# Substitutions in a minibinder against bacterial S-adenosylhomocysteine hydrolase

A leucine flanked by threonines in a surface loop was the most distinctive residue of the site studied on bacterial S-adenosylhomocysteine hydrolase. A 91-residue helical minibinder against this site was varied one substitution at a time, and each mutant was compared with the incumbent, the best design up to that point. All structures and binding effects came from computation rather than measurement.

Target sequence: MKTSKVKQRILDYLSARPDENAFIRSEFNALSKSRSGVDKAIRALVAEGLLVRGGYGVLVRGKVGTLTGAVIPAVPVDQFSREVLQKLGVSYGPNSALRAYNDDRSTQIPVWLAYEIGGSRIVRKIYSGKRMVNYERRGKWVPMSR

Starting binder: MSLEERIQISLIEILKEDVSDEEKVKRMLRPLLKMAGVSDKKLDEAVEYLFELIKKISPETRKEIVEQAEENGEEPAEFRELMDVIYSFAQ

Folding the sequences together gives this model.
């Protein structure tokens, strides 16, 4: 089966960045003038399990899960979501529950997928499977729709 | 506390159990799966499938998952896989 030229360019892009796990769709814009060609190549890479969708315009390196055999993100959502926020220029930090725990004001360990983003207007939809990242803006939860 | 967080905490408590006590673990799985939205029609199937997956996780890995969740909120891939399975039954 023949690999398309655009698909190979995406693979080369990924190979050049071994320390990155998450990629924003717009990073691929320079690889081809054909938006639909890039999208077709992404669909092929997702079908092959080399990439996993991790949000709106977010692609993550995939791996085969040892428990289920399903393709899962190669790194946990807390790691790849931070990579996404960094690429988007969002300053992020611990949410209010984590801060309370770290400051000994709460003994409840937070397992919540959430970031404090200060005044940022960016609330990118980022997910791992059906679990979605949540945001606090200046200590107030941002409503997120699925 | 969010519904997802309650489901995660419930799963962590189940991972602390001795899987040789099969009936106890399966009884703990039922309310977790109902909380996640698994229909009564699918509940027995989900309990059986999820128990078999949990049994595959080594005791050492179960201990590691619990320690990570209680100390810093990071989770091994097996925990992520279990959460994905739970939600797949809830569709």
């Amino acid at each position: 089966m023949k690999t398309s030229k655009v698909k190979q360019r995406i693979l080369d892009y990924l190979s050049a960045r071994p320390d990155e796990n998450a990629f924003i769709r717009s990073e691929f814009n320079a690889l081809s003038k054909s938006r639909s060609g890039v999208d077709k190549a992404i669909r092929a890479l997702v079908a092959e399990g080399l990439l996993v969708r991790g949000g709106y315009g977010v692609l993550v390196r995939g791996k085969v899960g040892t428990l289920t055999g399903a393709v899962i993100p190669a790194v946990p959502v807390d790691q790849f979501s931070r990579e996404v926020l960094q690429k988007l220029g969002v300053s992020y930090g611990p949410n209010s529950a984590l801060r309370a725990y770290n400051d000994d004001r709460s003994t409840q360990i937070p397992v919540w997928l959430a970031y404090e983003i200060g005044g940022s207007r960016i609330v990118r939809k980022i997910y791992s499977g059906k679990r979605m990242v949540n945001y606090e803006r200046r200590g107030k939860w941002v409503p997120m729709s699925r | 506390m969010s519904l997802e967080e309650r489901i995660q905490i419930s799963l962590i408590e189940i991972l602390k159990e001795d899987v040789s006590d099969e009936e106890k673990v399966k009884r703990m799985l039922r309310p977790l799966l109902k909380m996640a939205g698994v229909s009564d029609k699918k509940l027995d199937e989900a309990v059986e499938y999820l128990f078999e997956l949990i049994k595959k996780i080594s005791p050492e890995t179960r201990k590691e998952i619990v320690e990570q969740a209680e100390e810093n909120g990071e989770e091994p891939a097996e925990f992520r896989e279990l959460m994905d399975v739970i939600y797949s039954f809830a569709q």

In the starting model, binder helices 3 and 5 met that leucine, L67. Helix 1 lay against target V111 and W112, while binder E4 and E75 formed salt bridges with target R131.

## 1. E81→I

Once E81→I was in the sequence, predicted affinity was far lower. In helix 5, E81 had rested against target G65, L67, T68 and I72, hydrogen bonding to the T66–T68 backbone and the T68 side chain. Isoleucine cannot make such bonds, which probably explained why the mutant had no reliable placement.

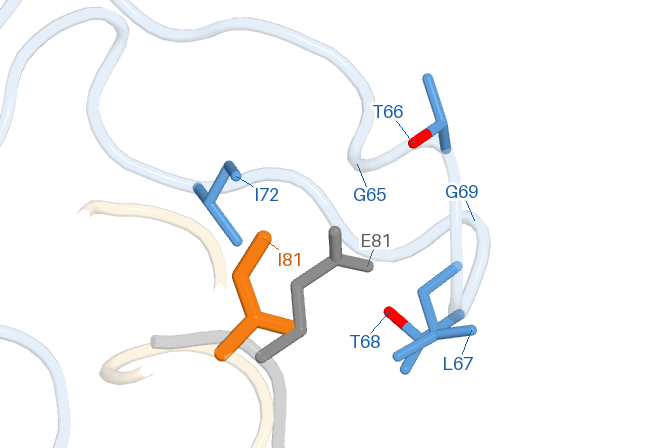
E81→I laid onto the earlier pose, with the old side chain gray, the new one orange, and target G65–G69 and I72 blue. Throughout, dashed lines are the polar contacts of just the one model drawn; the text follows the consensus of the predictions, so the two can differ.

## 2. E5→Q

E5→Q made the binder bind better in the prediction, and the mutant became the incumbent. In helix 1, E5 had contacted target V111 and W112, whereas Q5 retained only V111. A neutral amide may have been easier to accommodate than a charge beside these hydrophobic residues.

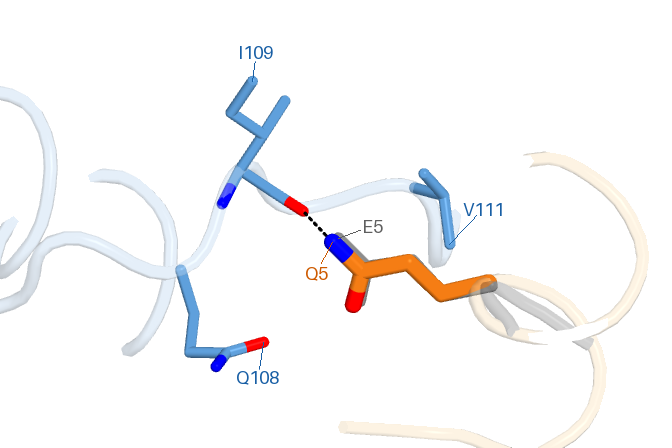
E5→Q with target Q108, I109 and V111, the old binder laid onto the new pose.

## 3. R80→V

The R80→V mutant's computed affinity decreased. From helix 5, R80 had hydrogen bonded to the backbone of target P73 and V75 and leaned on P76. The binder now adopted a different pose, with valine against target V111, W112, L113 and R131. Arginine's reach and hydrogen bond donors had probably helped to set the original orientation.

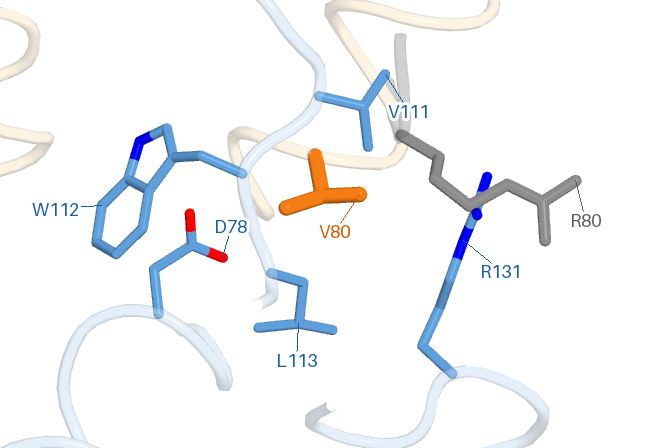
R80→V with target D78, V111–L113 and R131, the old binder laid onto the new pose.

## 4. S10→A

Modelling S10→A suggested poorer binding. Neither residue made a persistent target contact from this helix 1 position. Elsewhere, binder M1 and Q5 gained contacts with target Q108 and W141, respectively, and binder Q8 gained a hydrogen bond to the target W112 backbone. These additions did not explain the decline.

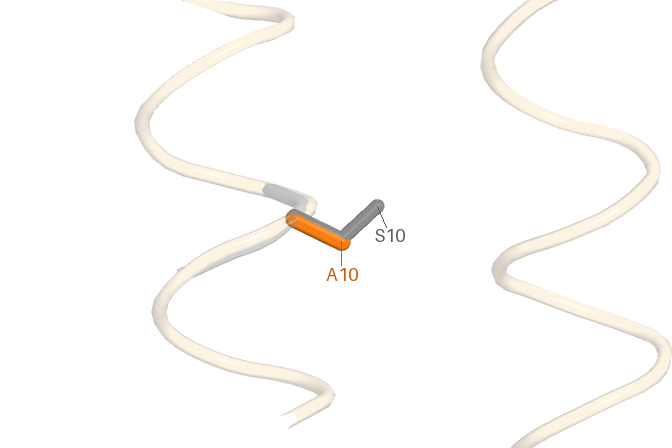
S10→A, the old binder laid onto the new pose, with no target residue near enough to draw.

## 5. L53→E

With L53→E in place, expected affinity was much lower. L53, in helix 3, had packed against target L67 and T68, and the mutant could not be positioned with confidence. A carboxylate was presumably a poor replacement for a hydrophobic side chain next to the target leucine.

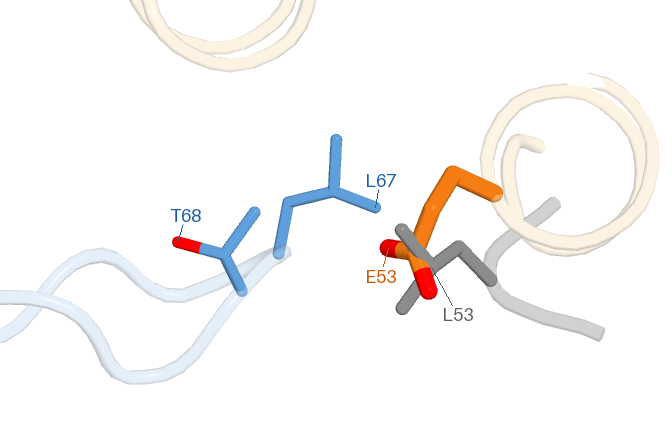
L53→E beside target L67 and T68.

## 6. A77→Y

A77→Y was predicted to make the binder bind far worse. A77, in helix 5, had only grazed target K63 and I72, and no dependable complex emerged with tyrosine. The alanine may have occupied a space too narrow for an aromatic ring.

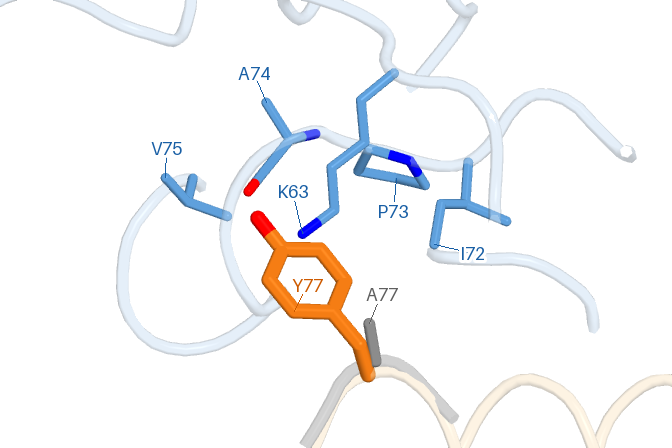
A77→Y laid onto the earlier pose, with target K63 and I72–V75.

## 7. L53→T

The L53→T mutant's modelled affinity fell sharply. Leucine's packing against target L67 and T68 gave way to an uncertain arrangement. Threonine is uncharged but shorter and more polar than leucine, so this result and L53→E together pointed to lost hydrophobic contact, beyond any effect of charge.

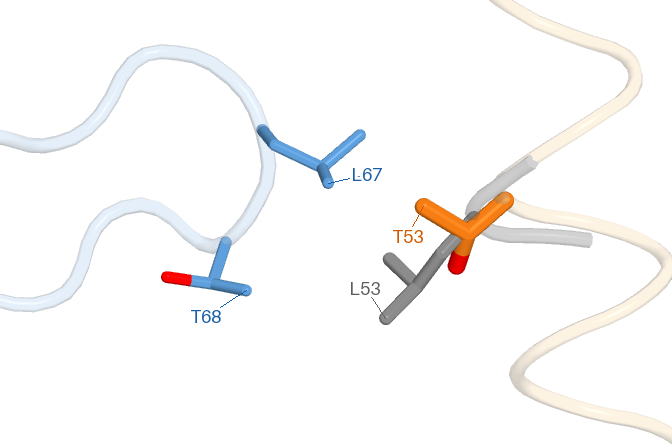
L53→T laid onto the earlier pose, with target L67 and T68.

## 8. E78→L

Calculations on E78→L suggested much poorer binding. E78, in helix 5, had made only glancing contact with target T66 and L67, yet the mutant lacked a trustworthy pose. Such light contact did not account for so large a loss, but a nearby target leucine was evidently no guarantee that another leucine would fit.

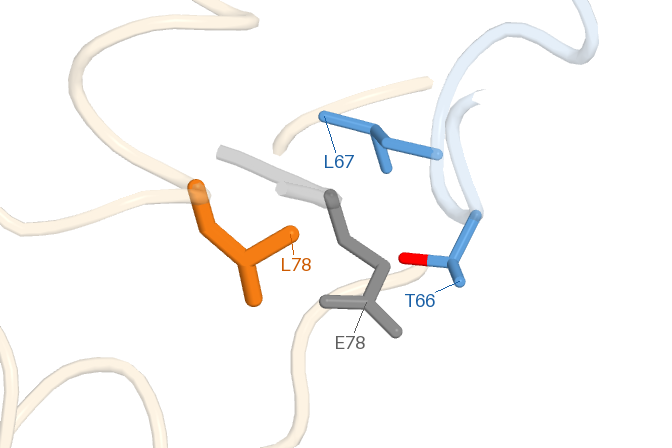
E78→L beside target T66 and L67.

## 9. E81→R

Once E81→R was introduced, predicted affinity was far lower. Glutamate had hydrogen bonded to the backbone of target L67 and T68 and to the T68 hydroxyl, while arginine yielded no convincing complex. Larger, positive and a hydrogen bond donor, it was probably ill matched to a loop that offered donors of its own.

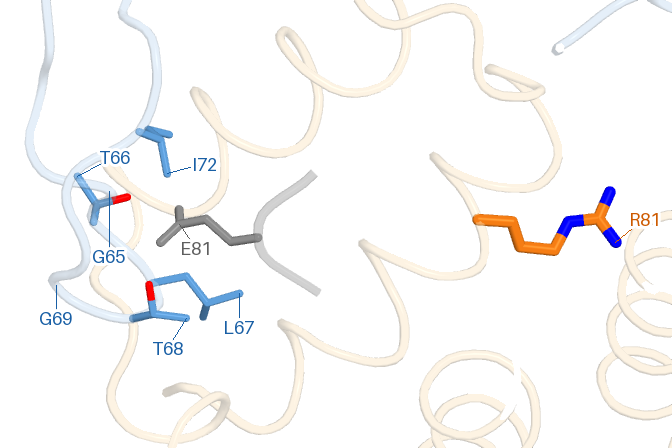
E81→R laid onto the earlier pose, with target G65–G69 and I72.

## 10. K56→V

K56→V made the binder bind worse in the model. K56, in helix 3, had lain against target L67, and with valine the binder's placement became uncertain. Lysine's long aliphatic stem may have supplied packing beyond valine's reach, and β-branched residues also tend to suit helices less well.

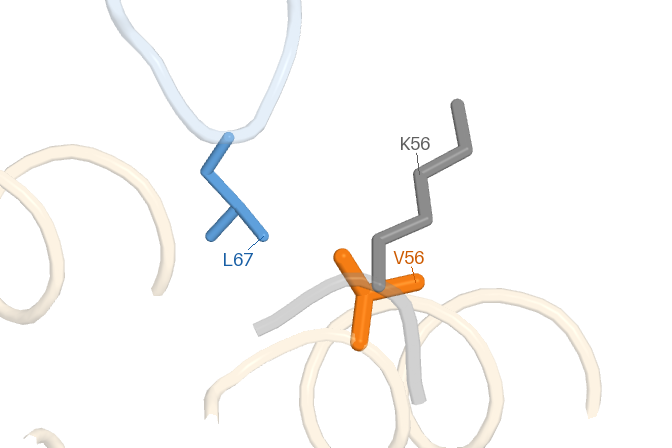
K56→V beside target L67.

## 11. E81→S

The E81→S mutant's computed affinity dropped steeply. No reliable pose replaced the one in which glutamate had bonded to target L67 and T68. Serine can form hydrogen bonds, but it is uncharged and was probably too short to reach the loop from helix 5.

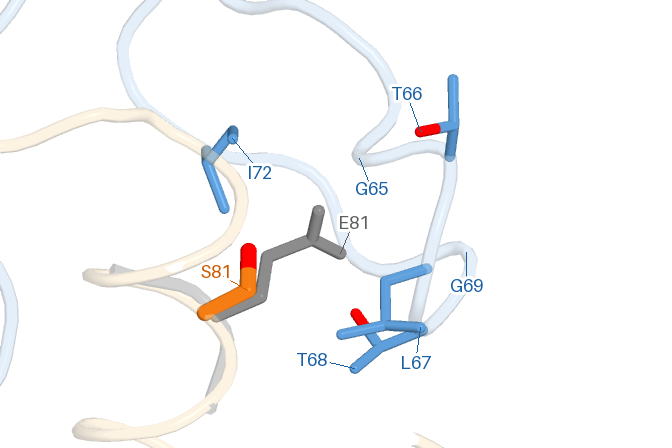
E81→S laid onto the earlier pose, with target G65–G69 and I72.

## 12. A69→V

Modelling A69→V suggested better binding, and the substitution joined E5→Q in the incumbent. In helix 4, A69 had lacked any lasting target contact, whereas valine brushed target I109 and V111. Binder R80 meanwhile lost its hydrogen bond to the target V75 backbone. The added hydrophobic surface may have helped, although such faint contacts offered only a partial explanation.

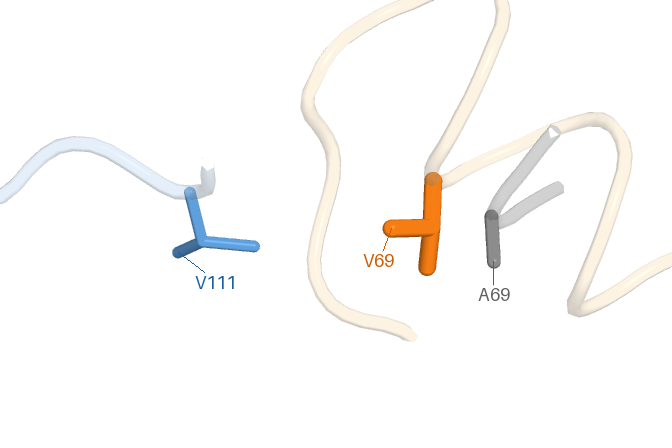
A69→V beside target V111.

## 13. E4→D

With E4→D in the sequence, expected affinity was higher, and this mutant became the incumbent. In helix 1, aspartate kept the salt bridge to target R131 but gave up glutamate's packing against it, while binder M83 gained contact with that arginine. The shorter acid may have preserved the charge pairing while letting R131 settle against helix 5.

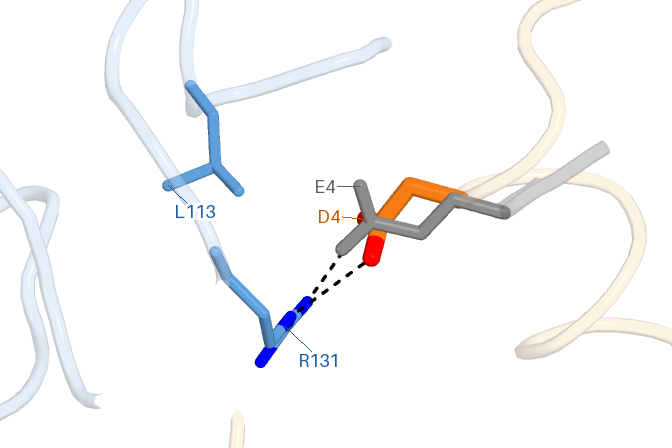
E4→D with target L113 and R131.

## 14. E75→W

E75→W was predicted to make the binder bind worse. In a binder loop, E75 had formed a salt bridge with target R131, and tryptophan merely packed against it. R131 also lost its salt bridge with binder D4 and its contacts with binder M83 and Y87. The neutral, bulky ring apparently both removed a charge pair and disturbed its surroundings.

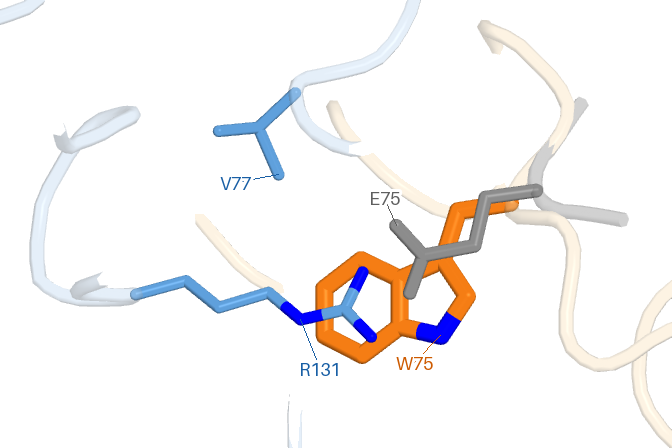
E75→W with target V77 and R131.

## 15. I57→F

The I57→F mutant's modelled affinity decreased. Both residues contacted target L67 from the loop after helix 3. Binder Q5 and E81 gained hydrogen bonds to the backbone of target P110 and T66, respectively, while binder M83 lost contact with target R131. The larger ring may have shifted the interface, but these mixed changes gave no clear cause.

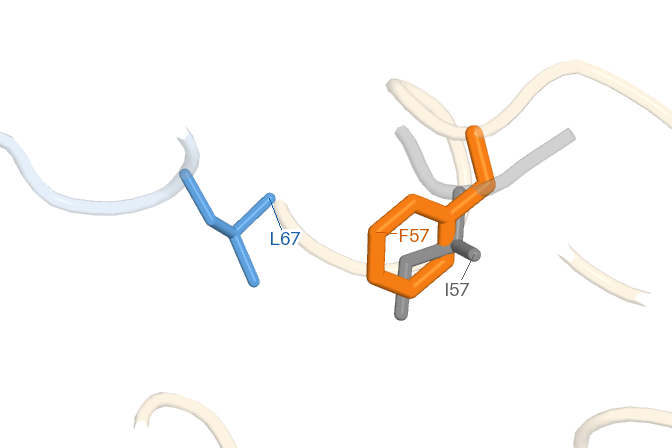
I57→F beside target L67.

## 16. E75→N

Calculations on E75→N suggested poorer binding. Asparagine rested on target P76, and the salt bridge from this position to target R131 was gone. Since a small polar residue and a large aromatic one had both fallen short, the missing negative charge was the likeliest shared cause.

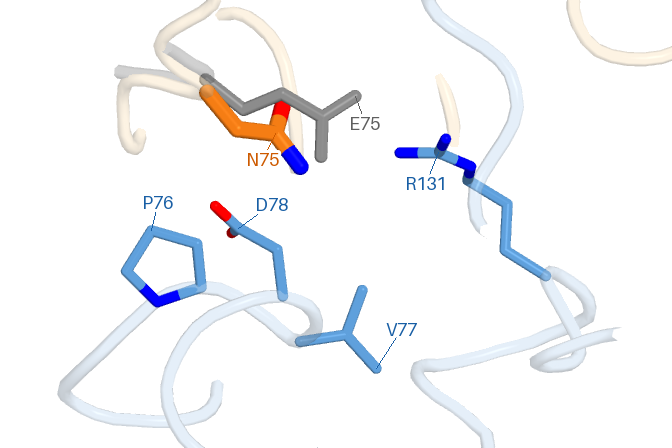
E75→N with target P76, V77, D78 and R131.

## 17. D84→A

Once D84→A was in the sequence, predicted affinity was about the same, and the incumbent was retained. D84, in helix 5, had skimmed target I72, S128 and G129, whereas alanine made no consistent contact. Binder E75 also came near the like-charged target D78. The aspartate appeared to contribute little on balance.

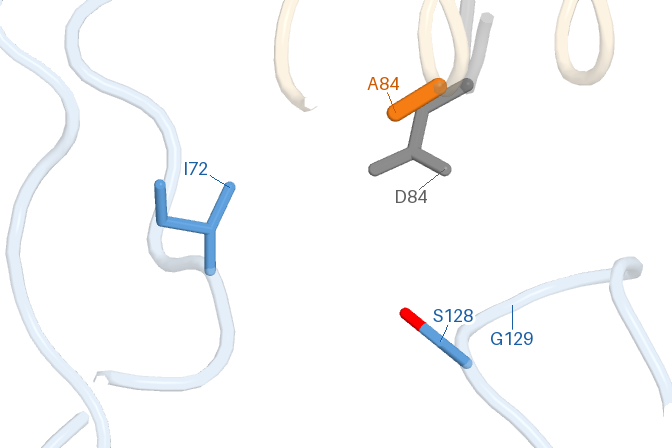
D84→A with target I72, S128 and G129.

## 18. E81→S

E81→S, now in a binder carrying A69→V and E4→D, made computed binding far worse. The incumbent's glutamate had still bonded to target L67 and T68, and serine again left the pose unresolved. The gains elsewhere apparently could not compensate for losing this attachment.

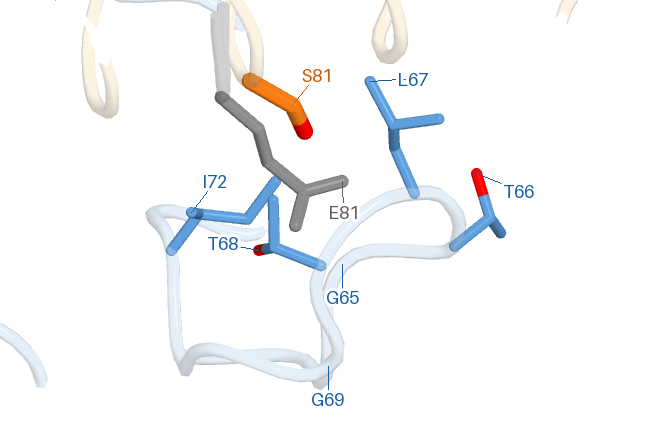
E81→S with target G65–G69 and I72.

## 19. E81→N

The E81→N mutant's expected affinity decreased greatly. Glutamate's packing and hydrogen bonds along the target L67 loop gave way to a complex that could not be modelled reliably. Asparagine can accept hydrogen bonds but is shorter and neutral. Taken with isoleucine, arginine and serine, it suggested that the loop favored glutamate's combination of reach and negative charge.

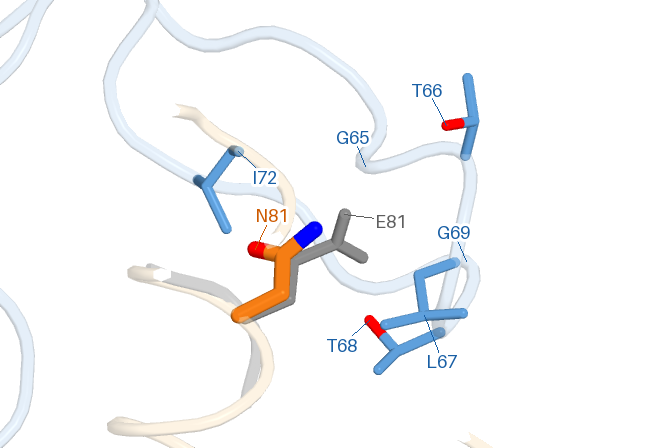
E81→N laid onto the earlier pose, with target G65–G69 and I72.

## The resulting design and the target's preferences

The best design carried E4→D/E5→Q/A69→V. It was predicted to bind far better than the starting binder, and its interface was modelled with confidence.

Final binder: MSLDQRIQISLIEILKEDVSDEEKVKRMLRPLLKMAGVSDKKLDEAVEYLFELIKKISPETRKEIVEQVEENGEEPAEFRELMDVIYSFAQ

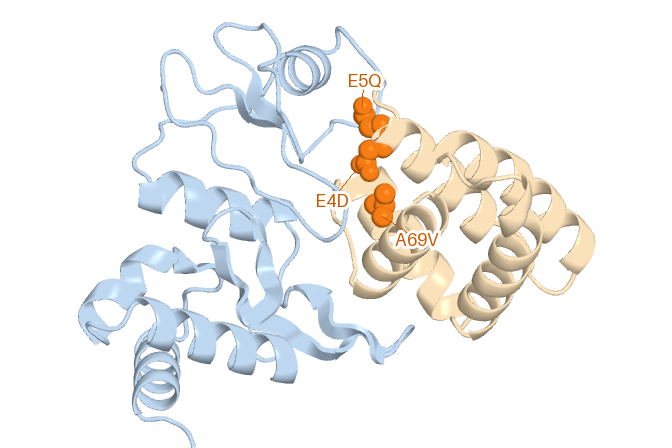
The whole final complex, with the target pale blue, the binder pale orange and side chains that differ from the start as orange spheres.

Above all, the predictions favored a binder that held the target L67 loop by both hydrogen bonding and packing. Glutamate at binder position 81 engaged the loop backbone and target T68, and every replacement tried was far worse. Binder L53, K56, I57, E78 and L82 surrounded target L67. Here the models preferred leucine to a polar residue at 53, a long side chain at 56, isoleucine to phenylalanine at 57, and glutamate to leucine at 78. Nearby, they favored a small residue at binder position 77 and an arginine at 80 that could reach the target P73 backbone.

Around target R131, the predictions favored acidic partners, aspartate at binder position 4 and glutamate at 75, with binder M83 and Y87 packed alongside. Near target V111, they preferred neutral glutamine at binder position 5 and valine at 69. Binder S10 was better retained for reasons the contacts did not reveal, whereas D84 tolerated alanine. On this evidence, the main changes to avoid were replacing binder E81, altering the side chains around target L67, adding bulk at binder position 77 and removing the charge at 75.